Designing a minibinder for a SnoaL-like domain-containing protein

The target is a SnoaL-like domain-containing protein from Streptosporangiaceae.

Target sequence: MDMNSADVDFPVSTSFDGGTDADREQLLFLHHEYLRANDDLDYELLTTVWDDNPENRHYNTNGHTYEGLPDWENIWNFYRPQFKLLGPYSPGRVRIVVRGDMACVSADYVSRHKEWIGHGSEHNPSFYRATQVAVRDAGGWKVVHAHFSTQDIGVRPDRG

Starting minibinder: MEDIEFIKDESGKLRIRHKDGDRTVIYRASERQIRAIKAAAKERRAKVRPTKRGDLFVFLLERDADGRLVGARVFRAKPV

Backbone model:
């Protein structure tokens, strides 16, 4: 357990590989807008960051696959009345790799505090690993794929 | 430098005050966070962006000798 525990107020940093300064800044802010949309389950905001191709996939932490914006809207409408955030997503360690008009945005130690209404105890904090694939076209960078998984923040078995 | 100031509120707690046009919002901050922001701001590496929820993203940008963006540290400051 050594992910900057002494600096818990400042999560680990973002690093880059490839891309122009403009690509790097746009992708940095795209990632954080994506987190903001997920905080509020804000579908309108999500449509500004998620590409509208109906075949795009989101692999949700609930273990299910969602395809396209209508699936996002449906699942967020389902969840919105069922929990409240006790704190927003905190960014974790972000790495952004850019290759031409495609980018991979990966993060771990992304954290969130939430409480499930009507189902009992507080779920705090939860940690996640995230991967987004983004593409750039004439309209700018958009996310075309997302994968969230829960993260075990314990000591890895191969490290002491 | 962004339009931010570091203040103590009436209870003596450290805060970030940010002006965004005509709006001013006060945010929670730790002493460590304020020190890091001040250090980055001296080098013109601090950038802030208010969010729809009312939080403030604070970016501490890292640039190489050629001025290229090579990293960032980021946190969210919650409004008071």
């Amino acid at each position: 357990m050594d992910m900057n525990s002494a600096d818990v107020d400042f999560p680990v940093s973002t690093s880059f590989d490839g891309g122009t300064d403009a690509d790097r800044e746009q992708l940095l802010f795209l990632h954080h807008e994506y987190l903001r949309a997920n905080d509020d389950l804000d579908y309108e905001l999500l449509t500004t960051v998620w590409d509208d191709n109906p075949e795009n996939r989101h692999y949700n932490t609930n273990g299910h696959t969602y395809e396209g914006l209508p699936d996002w809207e449906n699942i967020w409408n389902f969840y919105r009345p069922q929990f409240k955030l006790l704190g927003p997503y905190s960014p974790g360690r972000v790495r952004i790799v850019v290759r031409g008009d495609m980018a991979c945005v990966s993060a771990d130690y992304v954290s969130r505090h939430k409480e499930w209404i009507g189902h009992g105890s507080e779920h705090n904090p939860s940690f996640y690993r995230a991967t987004q694939v983004a593409v750039r076209d004439a309209g700018g960078w958009k996310v075309v794929h997302a994968h969230f998984s829960t993260q075990d923040i314990g000591v890895r078995p191969d490290r002491g | 430098m962004e339009d931010i100031e570091f203040i103590k509120d009436e209870s003596g707690k450290l805060r970030i005050r940010h002006k965004d046009g005509d709006r001013t919002v006060i945010y929670r901050a730790s002493e460590r966070q304020i020190r890091a922001i001040k250090a980055a701001a001296k080098e013109r590496r601090a950038k802030v962006r208010p969010t729809k929820r009312g939080d403030l993203f604070v970016f501490l940008l890292e640039r190489d000798a050629d001025g290229r963006l090579v990293g960032a540290r980021v946190f969210r400051a919650k409004p008071v």

All structures and binding effects here are computed, not measured, and may be mistaken.

1. The first edit, Q33Y, replaces a binder helix glutamine that touches the target's Asp9 and Phe10 and hydrogen-bonds to the Asp9 backbone. The design ranks about the same, so the starting sequence remains the current lead. Tyr33 finds no lasting partner, and binder Leu60 and Phe75 also leave Phe10. These losses apparently cost little here.

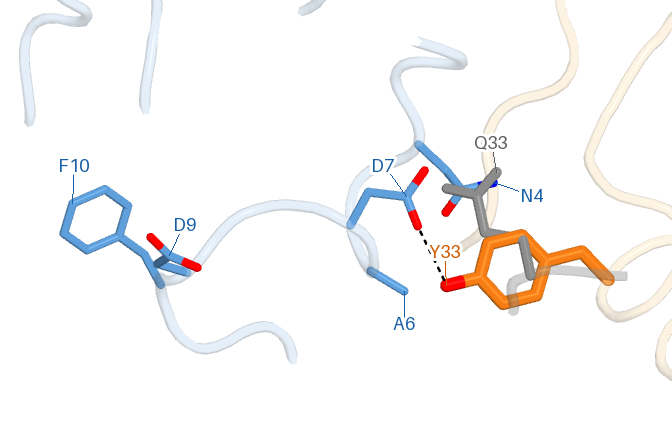
Q33Y near target Asp7, Asp9 and Phe10, with the old side chain gray, the new one orange and target residues blue. These views use one predicted model apiece and draw its polar contacts as dashes; only those that persist from model to model count as bonds in the text.

2. R63F removes the binder's salt bridge to target Asp21. Predicted binding is essentially unchanged, and the edit is dropped. Phe63 only grazes Asp21, but binder Leu69 now rests against it, and binder Val74 forms a backbone hydrogen bond with target Val12. These gains may offset the lost bridge.

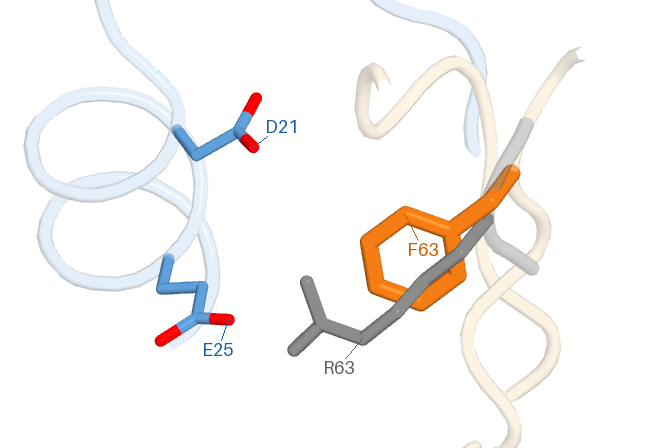
R63F with target Asp21 and Glu25.

3. A72S/F75Y alters the binder's last strand, where Ala72 pairs backbone to backbone with target Thr14 and touches Leu28, and Phe75 lies against target Phe10. The pair ranks level with the current lead and is set aside. Neither new residue makes a firm contact, and binder Gln33 and Leu60 lose Phe10. The contacts do not explain why this is tolerated.

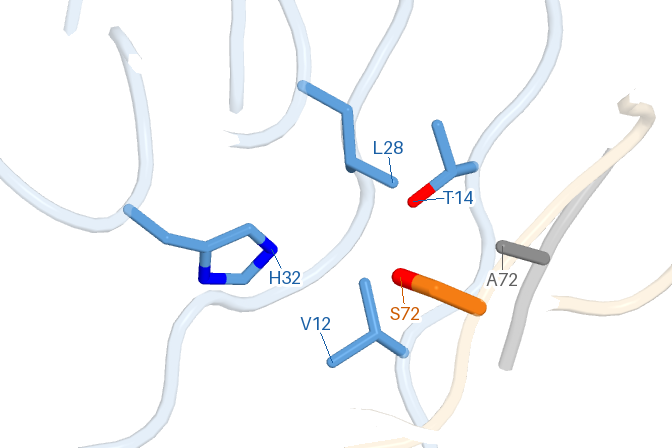
A72S with target Val12, Thr14, Leu28 and His32.

4. R32K/K47R exchanges basic residues at binder position 32, a helix site with no stable contact, and position 47, a strand site touching target Phe29. The design is predicted to bind better and becomes the current lead. Lys32 meets target Asp9, while Arg47 keeps Phe29 and adds a salt bridge to target Glu25, perhaps through its longer reach. Binder Arg53 also gains target Leu85, and binder Arg68 hydrogen-bonds to the target's Gly19 backbone. Either edit could be responsible.

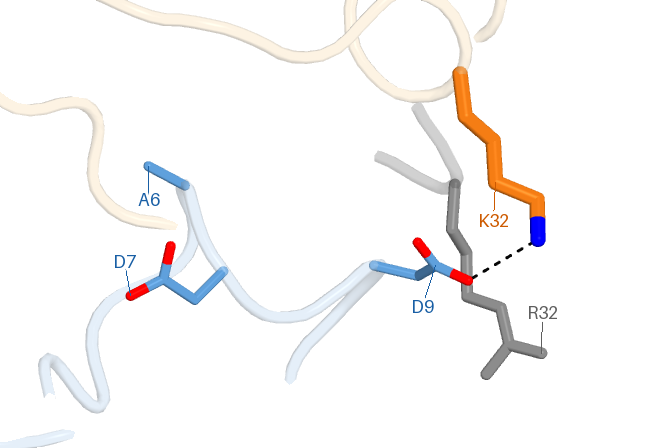
R32K with target Ala6, Asp7 and Asp9.

5. F59H changes a binder strand residue nestled against Leu28, Phe29 and His32 of a target helix. The variant ranks far lower and is discarded. No reliable bound arrangement emerges, plausibly because the polar imidazole is a poor partner for this largely hydrophobic patch.

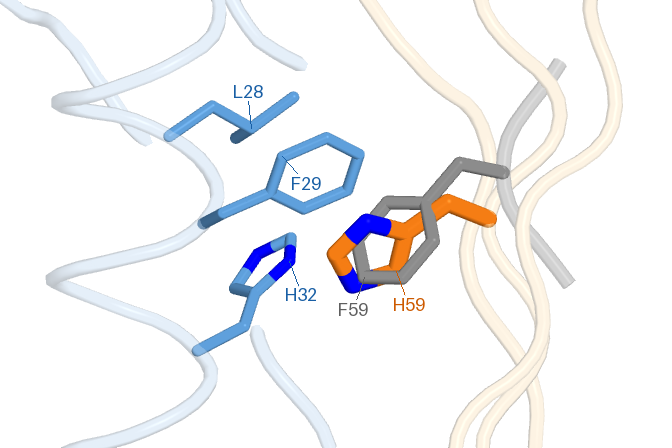
F59H with target Leu28, Phe29 and His32.

6. F59V/L61F shrinks that same phenylalanine and enlarges binder Leu61, which only brushes target Glu25 and Leu28. The ranking hardly moves, and the current lead stays. Val59 retains only Leu28, but Phe61 presses against Glu25 and Leu28, and binder Phe57 reaches target Phe29. Neighboring rings may thus make up for a smaller nonpolar residue at 59.

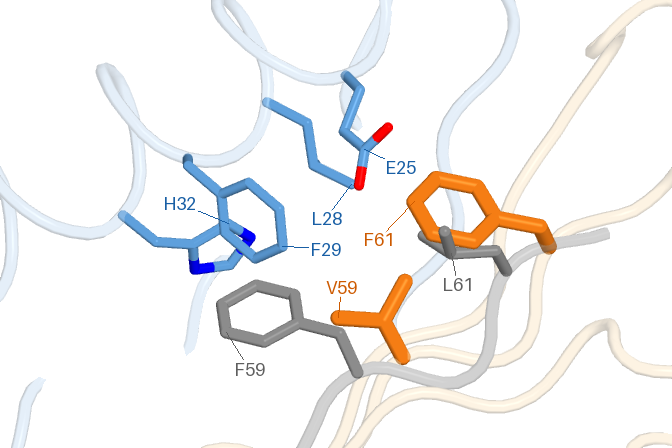
F59V/L61F with target Glu25, Leu28, Phe29 and His32.

7. V74S replaces a valine in the binder's last strand that touches target His32 and Pro91. Now the design is predicted to bind more tightly, and it takes over as the current lead. Ser74 gives up those contacts and pairs its backbone with target Val12. Binder Val70 pairs likewise with target Phe16, and binder Arg73 meets target Ser13. A smaller side chain may let the two strands settle together more closely.

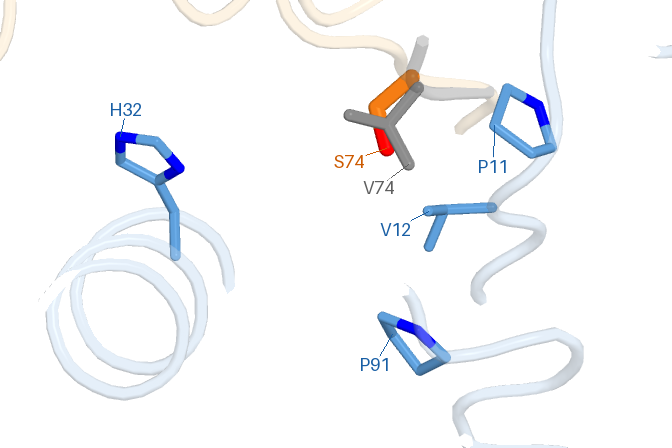
V74S with target Pro11, Val12, His32 and Pro91.

8. R68Q neutralizes a binder loop arginine that hydrogen-bonds to the target's Gly19 backbone but sits near the like-charged target Arg24. The variant ranks much the same and is not kept. Gln68 holds no persistent contact, so losing the bond and relieving the repulsion may cancel out.

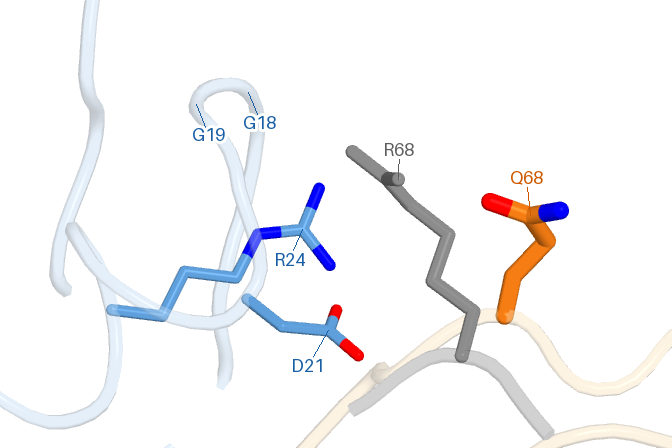
R68Q with target Gly18, Gly19, Asp21 and Arg24.

9. D55K/V70P changes binder Asp55, salt-bridged to target Arg36, and binder Val70, backbone-paired with target Phe16. The result is predicted to bind far worse and is rejected. Both interactions vanish, the binder shifts, and its Ser30, Lys32 and Gln33 lose target Asp9. Lysine may be repelled by Arg36, and proline lacks the amide hydrogen used in strand pairing, but the two effects cannot be separated.

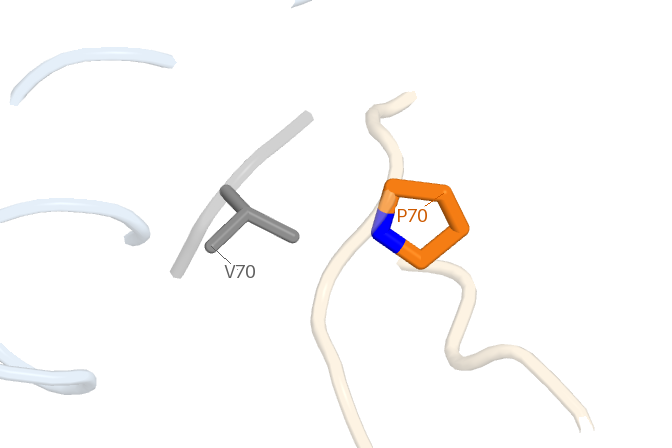
V70P, with the old binder laid onto the new pose and no target residue near enough to draw.

10. L60F enlarges a binder strand leucine that touches target Phe10. This design ranks lower, leaving the current lead in place. Phe60 makes no sustained contact, the binder moves, and its Ser30, Lys32 and Gln33 again part from target Asp9. The ring is probably too bulky for the space beside this target loop.

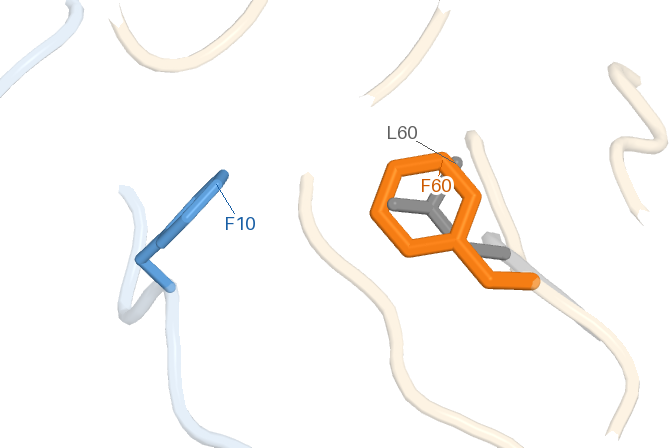
L60F with target Phe10.

11. F57M/R73G replaces binder Phe57, which lies against target His32, and binder Arg73, which lies along target Phe10 and Ser13. The variant is predicted to bind much more weakly and is abandoned. The complex cannot be modelled with confidence. Losing a flat ring and putting flexible glycine in a pairing strand could each contribute.

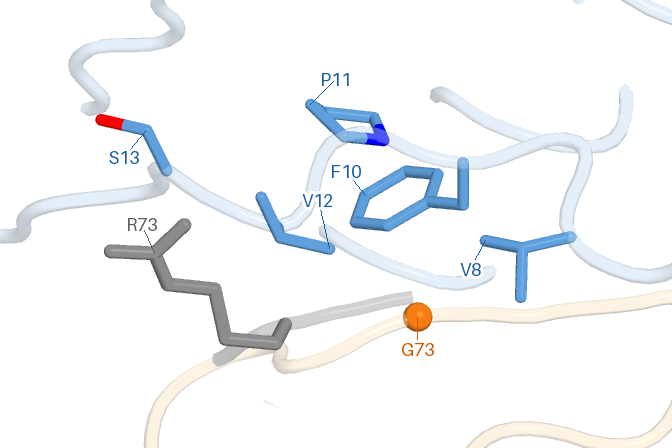
R73G with target Val8, Phe10, Pro11, Val12 and Ser13.

12. F59Y adds a hydroxyl to the binder ring that contacts target Leu28, Phe29 and His32. The design ranks higher and is the new current lead. Tyr59 touches Leu28 and hydrogen-bonds to target Glu25, although binder Arg47 loses its bridge to that glutamate. Binder Thr51 gains target Phe29, and binder Phe57 gains Leu28. Unlike histidine, tyrosine keeps a broad nonpolar face and puts its polar group at the tip, which probably suits a hydrophobic patch with a polar rim.

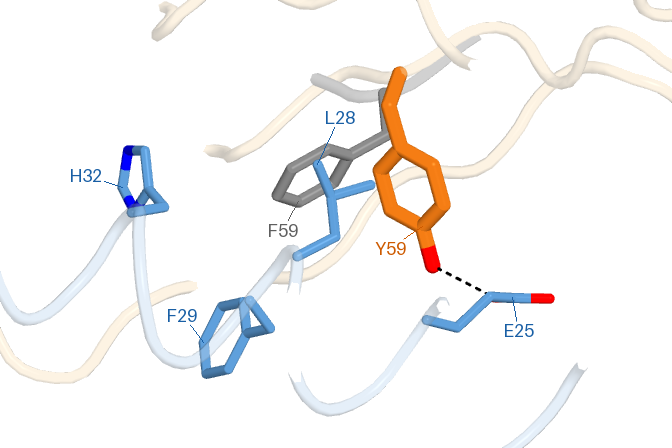
F59Y with target Glu25, Leu28, Phe29 and His32.

13. R53K alters a binder loop arginine that touches target Arg36 and Leu45 and forms salt bridges with Asp42 and Glu44. Predicted binding is about equal, so the arginine stays. Lys53 bridges to target Asp40 and Asp42 while lying close to the positive Arg36. This acidic region seems to accept either basic side chain.

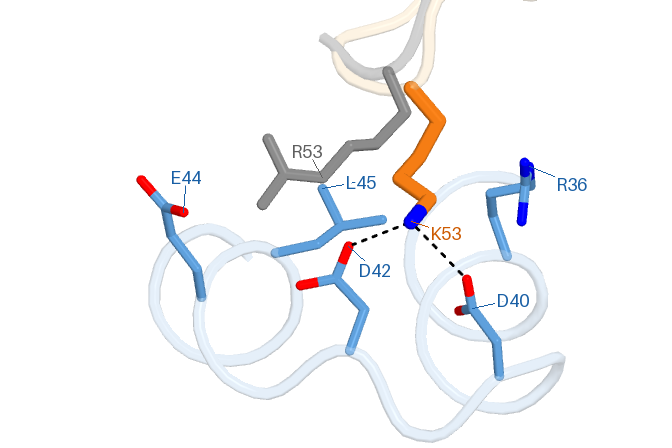
R53K with target Arg36, Asp40, Asp42, Glu44 and Leu45.

14. Y59F/R73A removes the binder hydroxyl bonded to target Glu25 and truncates binder Arg73, which touches target Phe10 and Ser13 and hydrogen-bonds to the Phe10 backbone. The pair is predicted to bind worse and is not adopted. Phe59 still touches Glu25 and Leu28, Ala73 merely skims target Val12, and the hydrogen bonds of both old side chains are gone. The return of binder Arg47's bridge to Glu25 does not compensate. Trial 12 suggests that the missing hydroxyl accounts for at least part of the loss.

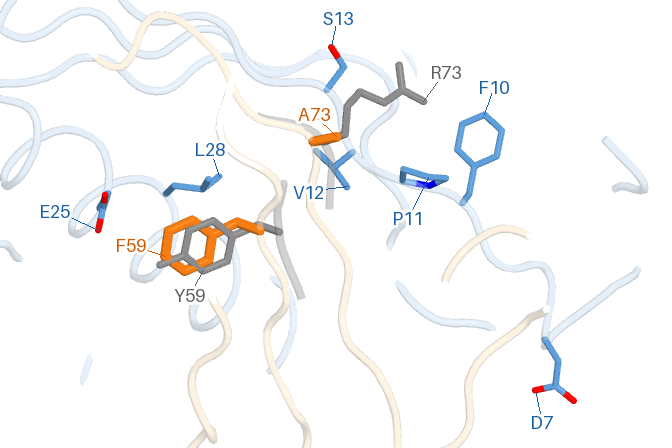
Y59F/R73A with target Phe10, Val12, Ser13, Glu25 and Leu28.

15. A46V changes a binder strand alanine that has no regular contact with the target. The variant ranks higher and replaces the current lead. Val46 makes no such contact either, but neighboring Arg47 regains its bridge to target Glu25 and binder Leu69 also meets Glu25, while binder Thr51 loses target Glu33. The benefit is presumably indirect: β-branched valine favors strands and may steady the binder's sheet.

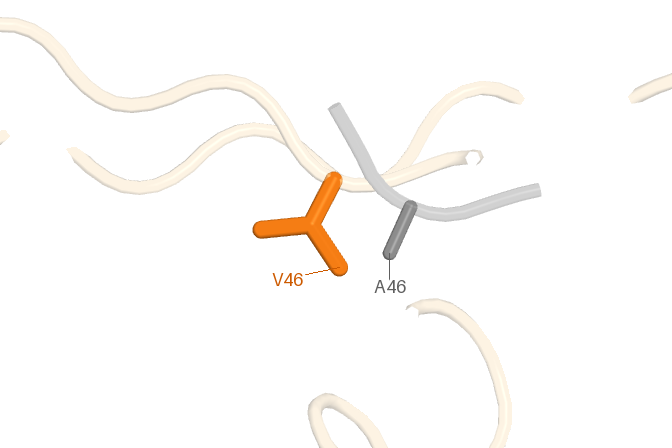
A46V, with no target residue near enough to draw.

16. R73Q replaces the binder arginine that runs along target Asp7, Phe10 and Ser13 and hydrogen-bonds to the Phe10 backbone. The design is predicted to bind more weakly, and the arginine is retained. Gln73 keeps only a hydrogen bond to Ser13. This edit isolates position 73 and suggests that arginine's length, and perhaps its charge, suit the acidic target loop, consistent with trials 11 and 14.

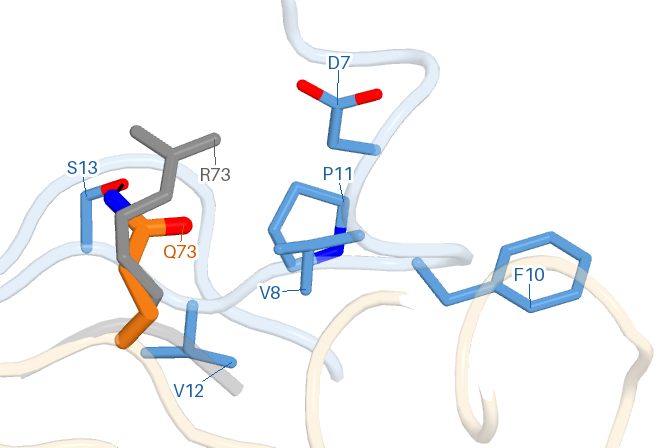
R73Q with target Asp7, Phe10, Val12 and Ser13.

17. K52E/L69N changes two binder loops. Lys52 forms a salt bridge with target Asp42, while Leu69 lies among target Phe16, Asp21, Arg24 and Glu25, its backbone bonded to Asp21 and Arg24. The variant ranks lower and is not carried forward. Glu52 loses the bridge, instead contacting target Glu33 and Leu45. Asn69 hydrogen-bonds to Asp21 and Arg24 but loses leucine's packing, and binder Arg63 loses its bridge to Asp21. Either the charge reversal or the loss of nonpolar surface could be the cause.

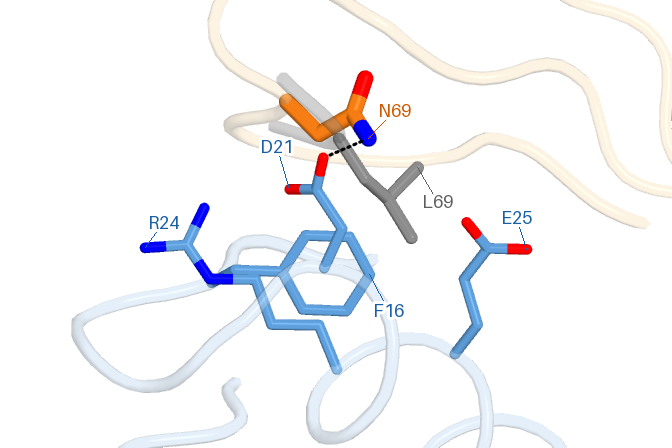
L69N with target Phe16, Asp21, Arg24 and Glu25.

The best design is that of trial 15, carrying R32K/A46V/K47R/F59Y/V74S. It ranks far higher than the starting design, and its interface is predicted with confidence.

Final sequence: MEDIEFIKDESGKLRIRHKDGDRTVIYRASEKQIRAIKAAAKERRVRVRPTKRGDLFVYLLERDADGRLVGARSFRAKPV

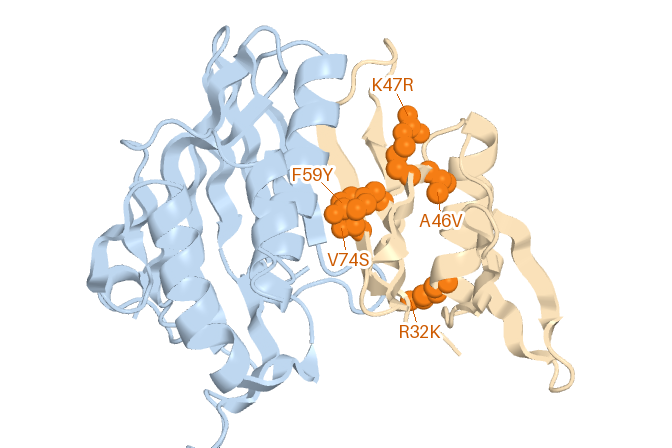
The final complex, with the target pale blue, the binder pale orange and side chains that differ from the start as orange spheres.

Against this target, the predictions favor a binder that covers the helix patch of Leu28, Phe29 and His32 while pairing with the strand at Val12 and Thr14. On the binder, position 59 does best as tyrosine, whose hydrogen bond goes to target His32 in the final model, with Phe57 alongside. The pairing strand is best served by small Ser74 and long, basic Arg73, and strand-forming Val46 appears to help indirectly. Binder Leu60 suits the space by target Phe10, and Leu69 covers target Phe16. Basic residues at binder positions 47, 52 and 53 complement target Glu25, Asp42 and Asp40, whereas the arginines at 63 and 68 are individually replaceable.

The predictions argue against histidine at binder position 59, a bulky ring at 60 and shorter neutral residues at 73. Charge reversals at 52 and 55, methionine at 57, asparagine at 69 and proline at 70 also look unfavorable, though each was tried only alongside another edit.